Fitting a Helical Minibinder to 2-Phosphoglycerate Kinase

The surface of 2-phosphoglycerate kinase covered by this binder was a largely hydrophobic patch, formed by helices and the edge of a sheet and bordered by charged side chains. The binder was a helical protein of 76 residues. All structures and changes in binding described here came from computation, and none was measured.

Target sequence: MNQPTIVLIGGIPGVGKTSMAGEIAKALDIDIVLSGDYLREFIRPFGDYGKFAVMGTSVYDAWKYFGEKNRENVISGFLAQSEVMNTGLNAILRRALNNGENMVVEQLHFVPSQLEKDVFASIIPLYLYIKDIEVHRERLRERVNFTHSNSPGERLAEQLETYRLMMEYSMEESRARNVRIFESSDYHVAQKEIISYVTEQEKESHDKLQ

Starting binder sequence: HHRLADRSADEVVELVREIFRESGSRGFHRDDARRQILFLMDGRQSIYEKFGPPDSDLLRAIDALYREVERVLARH

Folding the sequences together gives this model.
Amino acid sequence: MNQPTIVLIGGIPGVGKTSMAGEIAKALDIDIVLSGDYLREFIRPFGDYGKFAVMGTSVYDAWKYFGEKNRENVISGFLAQSEVMNTGLNAILRRALNNGENMVVEQLHFVPSQLEKDVFASIIPLYLYIKDIEVHRERLRERVNFTHSNSPGERLAEQLETYRLMMEYSMEESRARNVRIFESSDYHVAQKEIISYVTEQEKESHDKLQ
Amino acid sequence: HHRLADRSADEVVELVREIFRESGSRGFHRDDARRQILFLMDGRQSIYEKFGPPDSDLLRAIDALYREVERVLARH
Repeated sequence: MNQPTIVLIGGIPGVGKTSMAGEIAKALDIDIVLSGDYLREFIRPFGDYGKFAVMGTSVYDAWKYFGEKNRENVISGFLAQSEVMNTGLNAILRRALNNGENMVVEQLHFVPSQLEKDVFASIIPLYLYIKDIEVHRERLRERVNFTHSNSPGERLAEQLETYRLMMEYSMEESRARNVRIFESSDYHVAQKEIISYVTEQEKESHDKLQ
Repeated sequence: HHRLADRSADEVVELVREIFRESGSRGFHRDDARRQILFLMDGRQSIYEKFGPPDSDLLRAIDALYREVERVLARH
């Protein structure tokens, strides 16, 4: 009867998408939160075969399968990995839709054109970014792990320029498909805006069915 | 290096919880982890069918594990 509420949050590391996914789930009383990172860990045993081989590196190194490091090859690596990830995401979302299950999904590999059209039309997509690269870099560095010589945030900060090429691509995809984009330099402002938006989108979905 | 298929369903659930912790995920209820595993296994299976080469031992191990997880979850 009622369509389930499914929110898909895109963004590169450091924009706050993981925390925002939790806040959305809490606000909408959604008890399933998934990440593309979890799916990636579930497929790691498959090894380096065919188009799956591109999954053998971090996304910021996937350009290596296409040639020298440049914008085109970074995007090609990102898209090749995204094709694999979105094949799995299509199946997950289709199951959730068929079963009437609410869900929040966060994903780095945010390429809406790789989702099935009827699935994409049935969910609430949004994209999260930080406009100023130095604010973004500082956000990444704030994730310092005091028990290690190199923090996870510092390693990601070193790859930030490469990640932002992927961000630019996902934002272009988002604009072309009317995906709402939120700037998150002020996390709490973004949180309020996003929760207001997804709540309104949920209500509009139910009103159309009336 | 133990394969997923060599583990009991409880060990698989615990491995998945460990992966969730290592990824830095917050906000997951432990009661929902088994439902999350079922979704992730559907996604994995779809990827494997489209992109993965045949590895009959690995395929059998994964299928057996997926069915065992379903059986455990269906009892509750």

The binder's second helix supplied most of the starting interface. Its Phe39, Leu40, Ile47 and Phe51 lay along the hydrophobic patch, while its Arg35 formed salt bridges with target Asp31 and Glu101. The first helix reached target Phe42, and the third reached target Phe46. Each variant was made from the best design so far, called the incumbent, and compared with it.

The first variant had threonine in place of Leu38, glutamine in place of Gly43 and isoleucine in place of Arg44, and it was predicted to diminish binding. Binder Leu38 had grazed target Arg95, Gly43 had lain near target Leu39, Gly88 and Ile92, and Arg44 had rested on target Phe42 and Ile43. The variant could not be placed reliably on the target. Crowding by the glutamine was a plausible cause, although no substitution was tested separately.

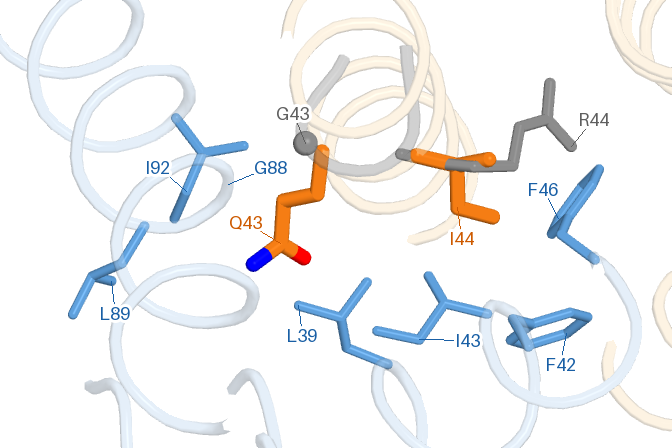
Isoleucine in place of Arg44 and glutamine in place of Gly43, with old side chains gray, new ones orange, and target residues, including Leu39, Phe42 and Ile43, blue. Each close-up shows one of several predicted models, with close polar atoms joined by dashes; only those that persist from model to model count as bonds in the text.

Alanine in place of Leu15 left predicted binding about the same. Neither side chain made a consistent contact from this site in the first helix. A hydrogen bond appeared between binder Ser46 and the backbone of target Thr87, but the incumbent stayed.

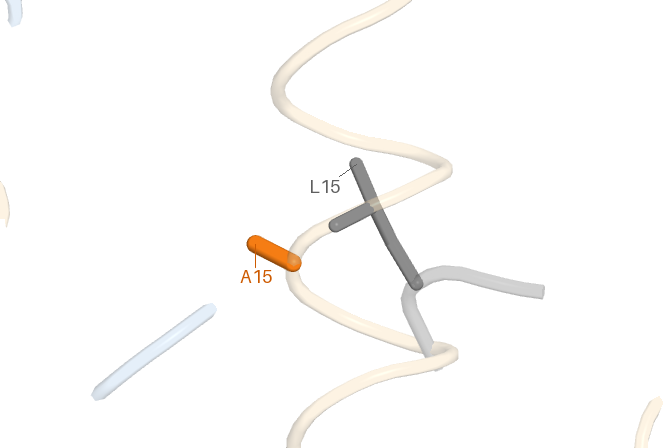
Alanine in place of Leu15, with the old binder overlaid on the new pose and no target residue near enough to draw.

Isoleucine in place of Leu4, arginine in place of Phe51 and leucine in place of Ile62 gave a variant far inferior by the score. Binder Leu4 had only brushed target Pro45, and Ile62 had met target Phe46, whereas Phe51 had nestled among target Lys51, Phe52, Glu83, Val84 and Thr87. No dependable complex emerged. Since two substitutions were conservative, the exchange of a packed ring for a charge was the likeliest cause.

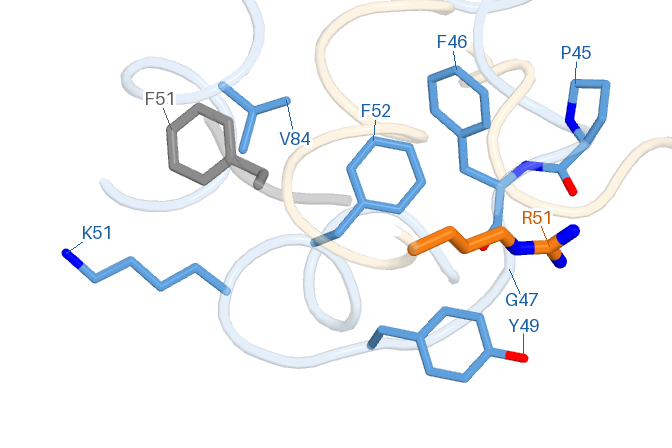
Arginine in place of Phe51, overlaid on the earlier pose near target Lys51, Phe52 and Val84.

With alanine in place of Leu4, methionine in place of Phe39 and glutamate in place of Leu40, predicted binding diminished sharply, and the binder's position became uncertain. Its Phe39 had covered a patch including target Leu34, Ile92 and Met103, and its Leu40 had fitted against target Tyr38, Leu39 and Phe42. Burying a carboxylate among such side chains is costly, so the glutamate was suspect, though its effect was not isolated.

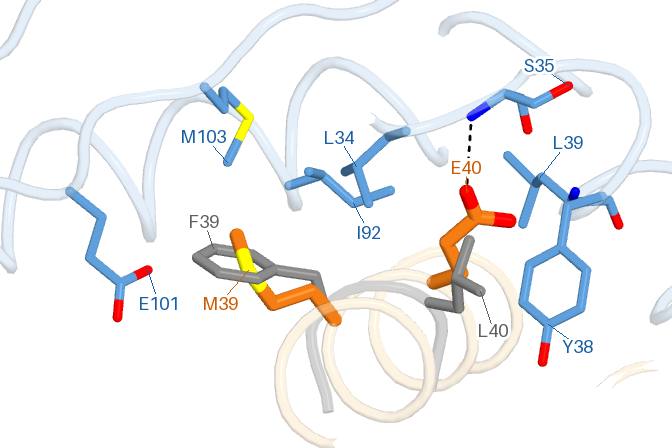
Methionine in place of Phe39 and glutamate in place of Leu40, near target Leu34, Tyr38, Leu39 and Ile92.

Tyrosine in place of Arg35 was predicted to diminish binding greatly. The arginine had lain against target Ile32 while pairing with target Asp31 and Glu101, and without it no convincing arrangement was found. A neutral ring cannot form salt bridges, which suggested that this acidic border favored a positive partner.

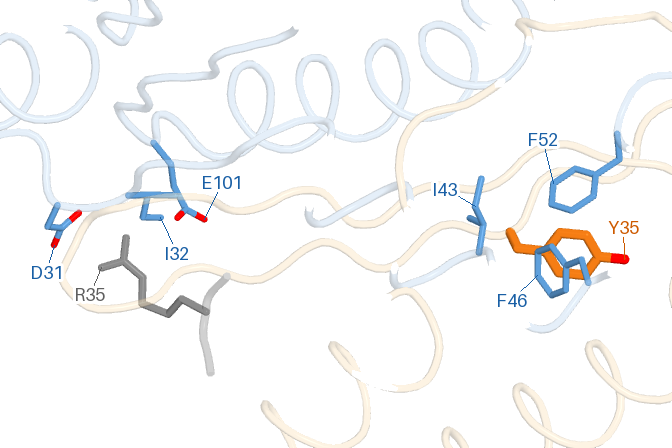
Tyrosine in place of Arg35, overlaid on the earlier pose near target Asp31, Ile32 and Glu101.

Phenylalanine in place of Gln36 was inferior by the score. The ring kept the glutamine's contact with target Leu34 and also reached target Tyr38, but binder Phe39 lost its own hold on that leucine. The two binder rings may have competed for the same surface.

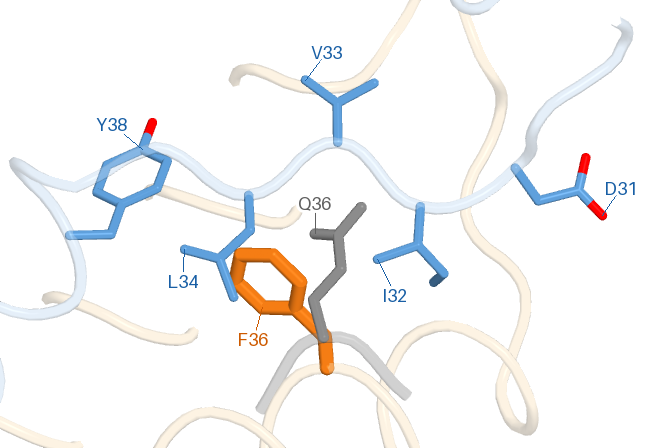
Phenylalanine in place of Gln36, beside target Leu34 and Tyr38.

Asparagine in place of Phe51 was far inferior by the score and yielded no trustworthy complex. A short polar amide probably could not reproduce the ring's packing against target Phe52, Val84 and Thr87. Together with the earlier arginine, this pointed to a preference for a large nonpolar group.

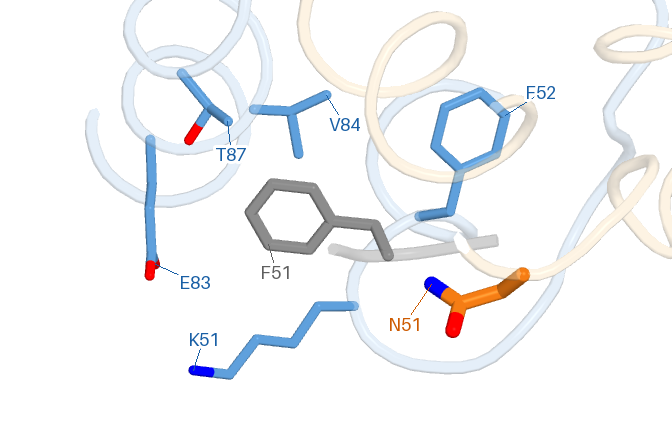
Asparagine in place of Phe51, overlaid on the earlier pose near target Phe52, Val84 and Thr87.

Lysine in place of Ala5, alanine in place of Ile47 and serine in place of Ala61 were together predicted to boost binding, and this variant became the incumbent. Binder positions 5 and 61 had no consistent contacts before or after. Ala47 still touched target Ile43 and Phe52 but gave up target Leu39, Val84, Thr87 and Gly88. Elsewhere, hydrogen bonds formed from binder Glu22 to target Tyr38 and from binder Arg44 to the backbone of target Phe42. The smaller side chain may have let the helices settle better, but the gain belonged to the set.

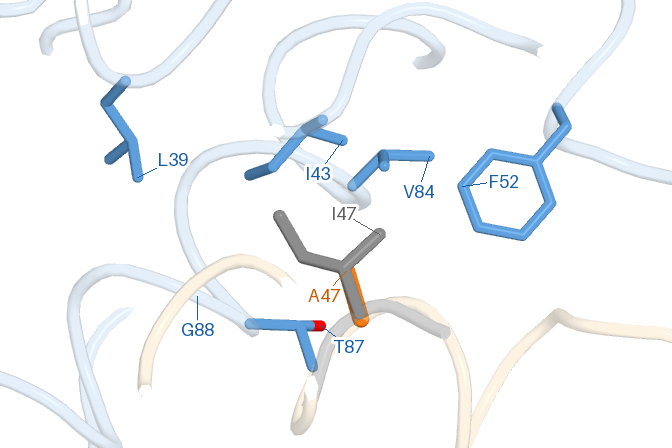
Alanine in place of Ile47, among target Ile43, Phe52, Val84 and Thr87.

Phenylalanine in place of Gly43 was predicted to diminish binding severely. The glycine had only skimmed target Leu39, Ile43, Gly88 and Ile92, whereas the ring pressed against them and against target Met85. The binder shifted, gaining some contacts along its first helix but losing others, including the hydrogen bond to target Tyr38. The ring apparently acted as a wedge.

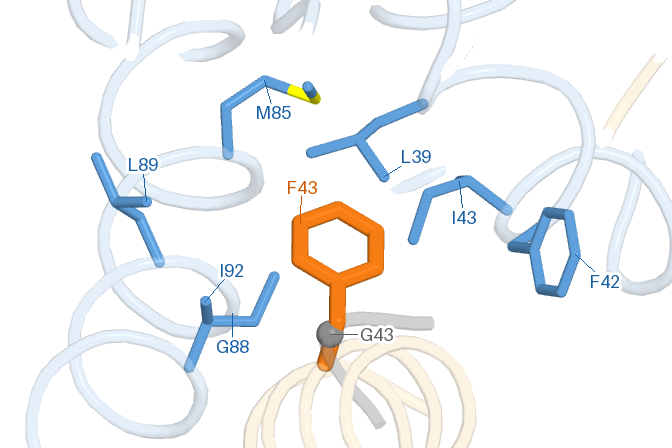
Phenylalanine in place of Gly43, among target Leu39, Ile43, Met85 and Ile92.

Leucine in place of Ala9 was about level by the score. It reached target Phe46, where the alanine had made no lasting contact, but the added packing brought no evident advantage and the substitution was not kept.

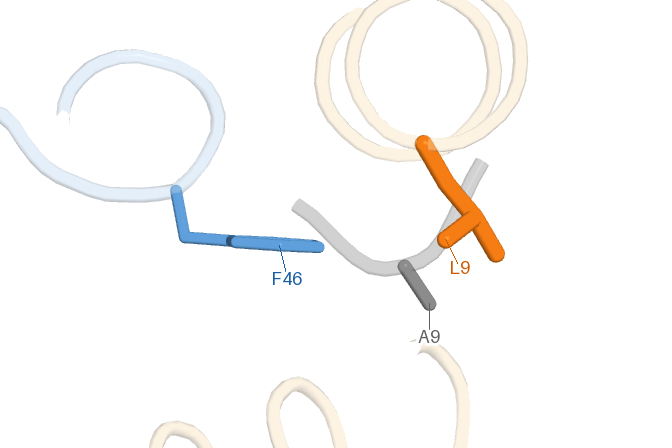
Leucine in place of Ala9, beside target Phe46.

Alanine in place of Gly52 was superior by the score and was carried forward. The glycine, in the loop after the second helix, had lightly touched target Tyr49 and Phe52. The alanine made no regular contact, although binder Leu58 now met target Phe52. Because alanine restricts the backbone more than glycine does, it may have helped indirectly by positioning the third helix.

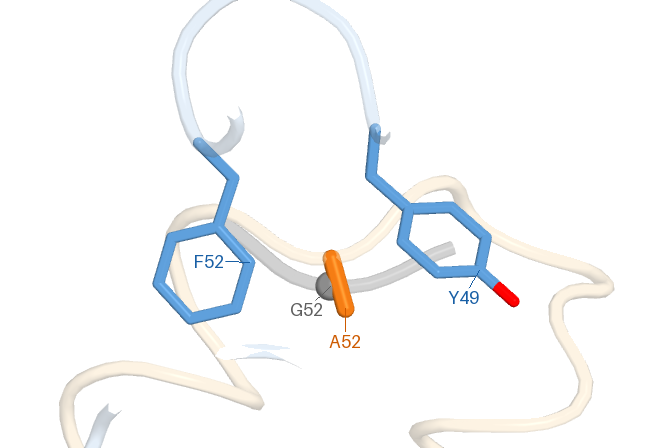
Alanine in place of Gly52, near target Tyr49 and Phe52.

Phenylalanine in place of Gly43, tried on this new incumbent, was again far inferior by the score. The ring lodged against much the same target residues, now including Leu89, while binder Ala47 parted from target Ile43 and binder Ser46 lost its hydrogen bond to target Thr87. This strengthened the inference that the helix needed glycine to lie close.

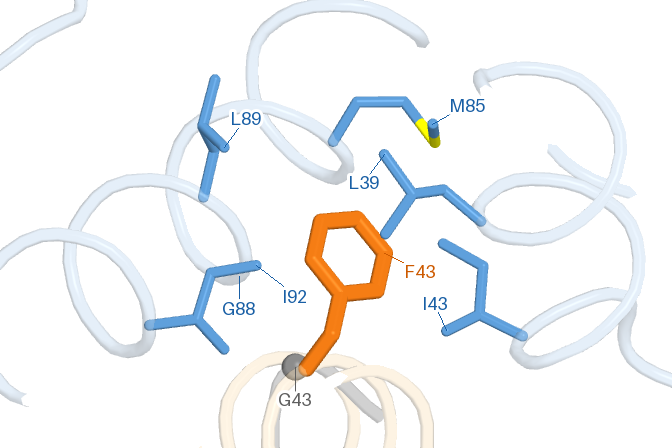
Phenylalanine in place of Gly43, near target Met85, Gly88, Leu89 and Ile92.

Tyrosine in place of Leu58 greatly diminished predicted binding. From the third helix, the leucine had leaned on target Tyr49 and Phe52, but the variant had no well-defined placement. The longer, rigid, hydroxyl-bearing side chain perhaps did not fit beside those rings.

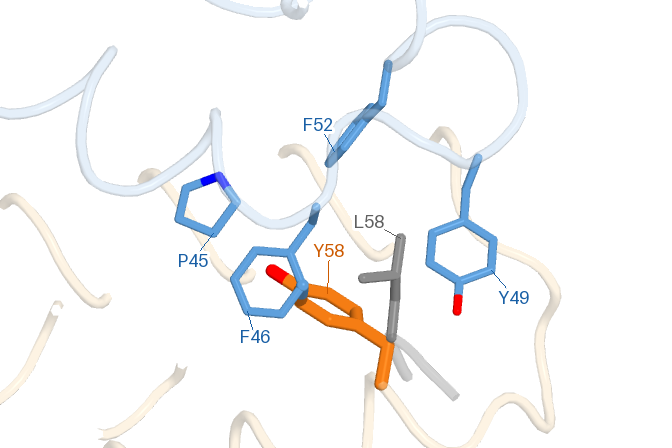
Tyrosine in place of Leu58, near target Phe46, Tyr49 and Phe52.

Arginine in place of Tyr48 was inferior by the score. Like the tyrosine, it touched target Phe46 and Phe52, but it lost both the packing against target Ile43 and the hydrogen bond to that residue's backbone. Tyrosine seemed to suit the site by offering a ring and a hydroxyl together.

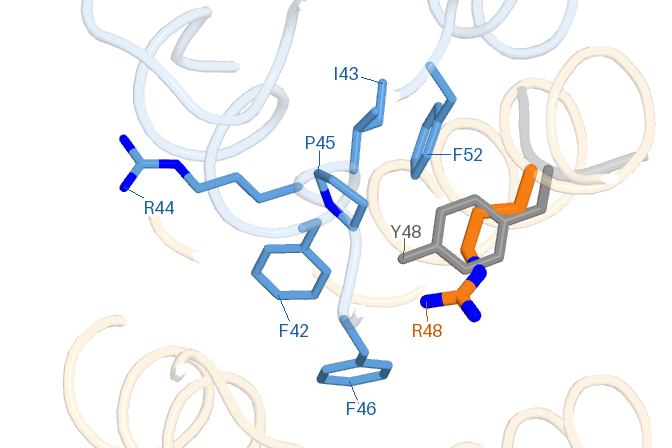
Arginine in place of Tyr48, near target Ile43, Phe46 and Phe52.

Glycine in place of Ala47 was predicted to diminish binding steeply. The alanine's methyl group had rested on target Ile43, and no reliable complex was obtained without it. Glycine probably both sacrificed that packing and loosened the helix, so trimming this position had its limit.

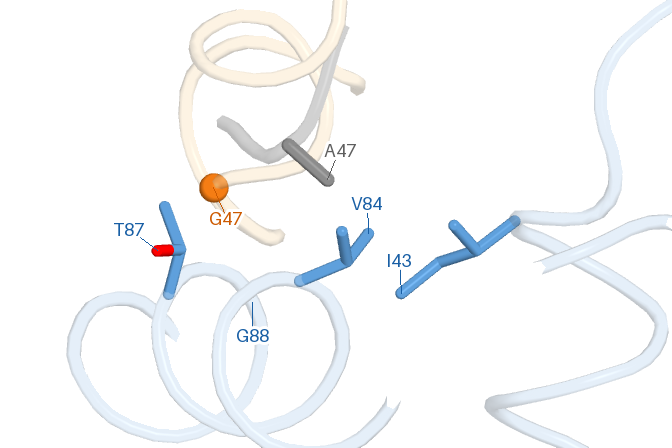
Glycine in place of Ala47, overlaid on the earlier pose near target Ile43, Val84 and Thr87.

A variant with lysine in place of Asp32, isoleucine in place of Phe39 and leucine in place of Arg44 was superior by the score and became the incumbent. Binder Asp32 had sat close to the like charge of target Asp31, which the lysine only brushed. Ile39 covered less surface than the ring but retained target Leu34 and Ile92. Leu44 gave up a backbone hydrogen bond while extending the packing from target Phe42 and Ile43 to Phe46. Relief of repulsion and a better nonpolar match were both plausible, but their shares could not be separated.

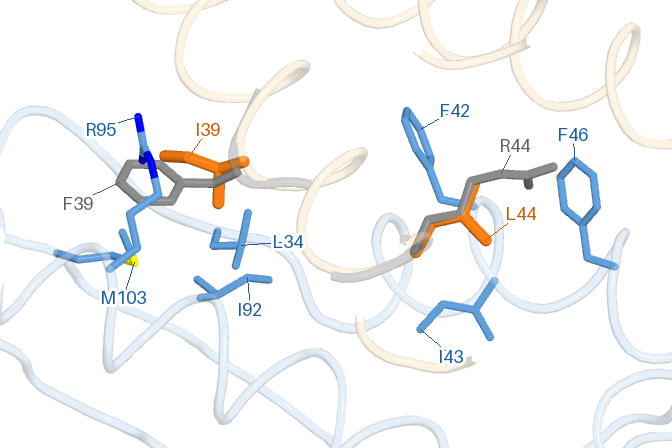
Isoleucine in place of Phe39 and leucine in place of Arg44, near target Leu34, Phe42, Phe46 and Ile92.

Methionine in place of Leu15, aspartate in place of Glu22 and histidine in place of Leu44 were predicted to diminish binding greatly. Binder Met15 added target Tyr38 to its contacts, but the shorter Asp22 lost the hydrogen bond to it. His44 kept the leucine's partners and hydrogen-bonded to the backbone of target Phe42, while binder Tyr48 lost its bond to target Ile43. This mixture of gains and losses did not clearly explain so large a decline.

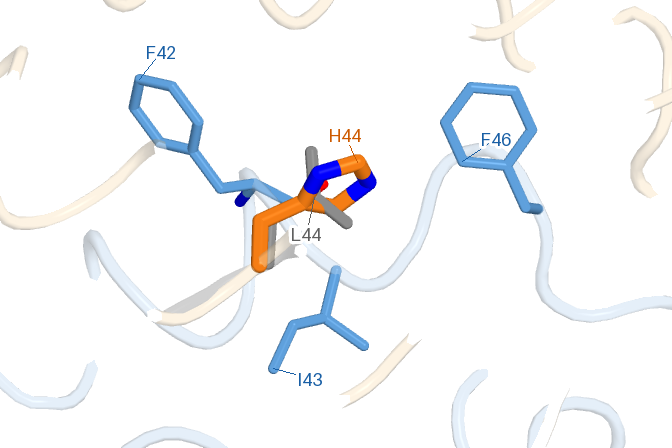
Histidine in place of Leu44, beside target Phe42, Ile43 and Phe46.

Leucine in place of Glu22 was predicted to boost binding and was kept. The glutamate had hydrogen-bonded to target Tyr38, which the leucine scarcely reached. That bond was evidently dispensable, but the contacts did not account for the gain.

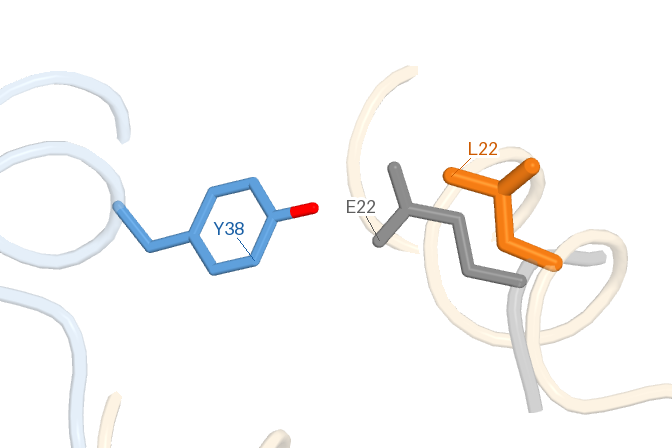
Leucine in place of Glu22, near target Tyr38.

This variant was the best overall, far superior to the starting design by the score, and its interface was predicted with confidence. It carried Lys5, Leu22, Lys32, Ile39, Leu44, Ala47, Ala52 and Ser61 as its substitutions.

Final binder sequence: HHRLKDRSADEVVELVREIFRLSGSRGFHRDKARRQILILMDGLQSAYEKFAPPDSDLLRSIDALYREVERVLARH

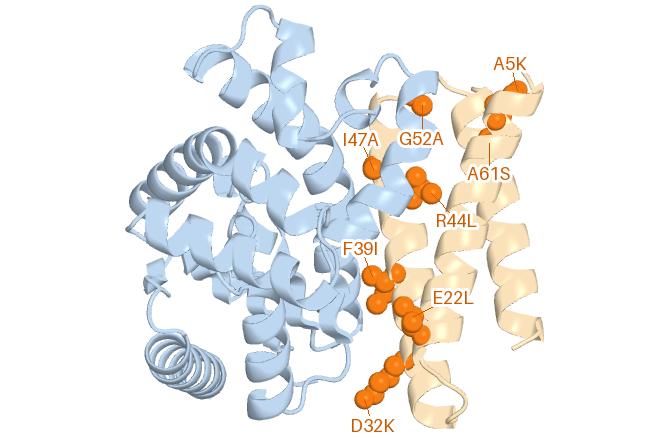
The final complex, with the target pale blue, the binder pale orange and side chains that differ from the start as orange spheres.

The predictions favored a binder whose second helix presented a fitted nonpolar face: Ile39 against target Leu34 and Ile92, Leu40 and Leu44 around target Phe42, and Phe51 against target Phe52 and Thr87. Binder Tyr48 combined ring packing with hydrogen bonds to the target backbone. Aliphatic side chains on the flanking helices, including Leu58, covered target Phe42, Phe46 and Tyr49. At the border, complementary charges were favored, with binder Arg35 and Lys32 both pairing with target Asp31 in the final model.

Small residues were favored in the middle of that face, glycine at binder position 43 and alanine at 47, as was alanine in the loop at 52. The predictions argued against bulk at 43, glycine at 47, the aromatic substitutions tried at 35, 36 and 58, arginine at 48, polar side chains at 51 and, less certainly, an acid at 40. Extra contacts alone were a poor guide to predicted binding.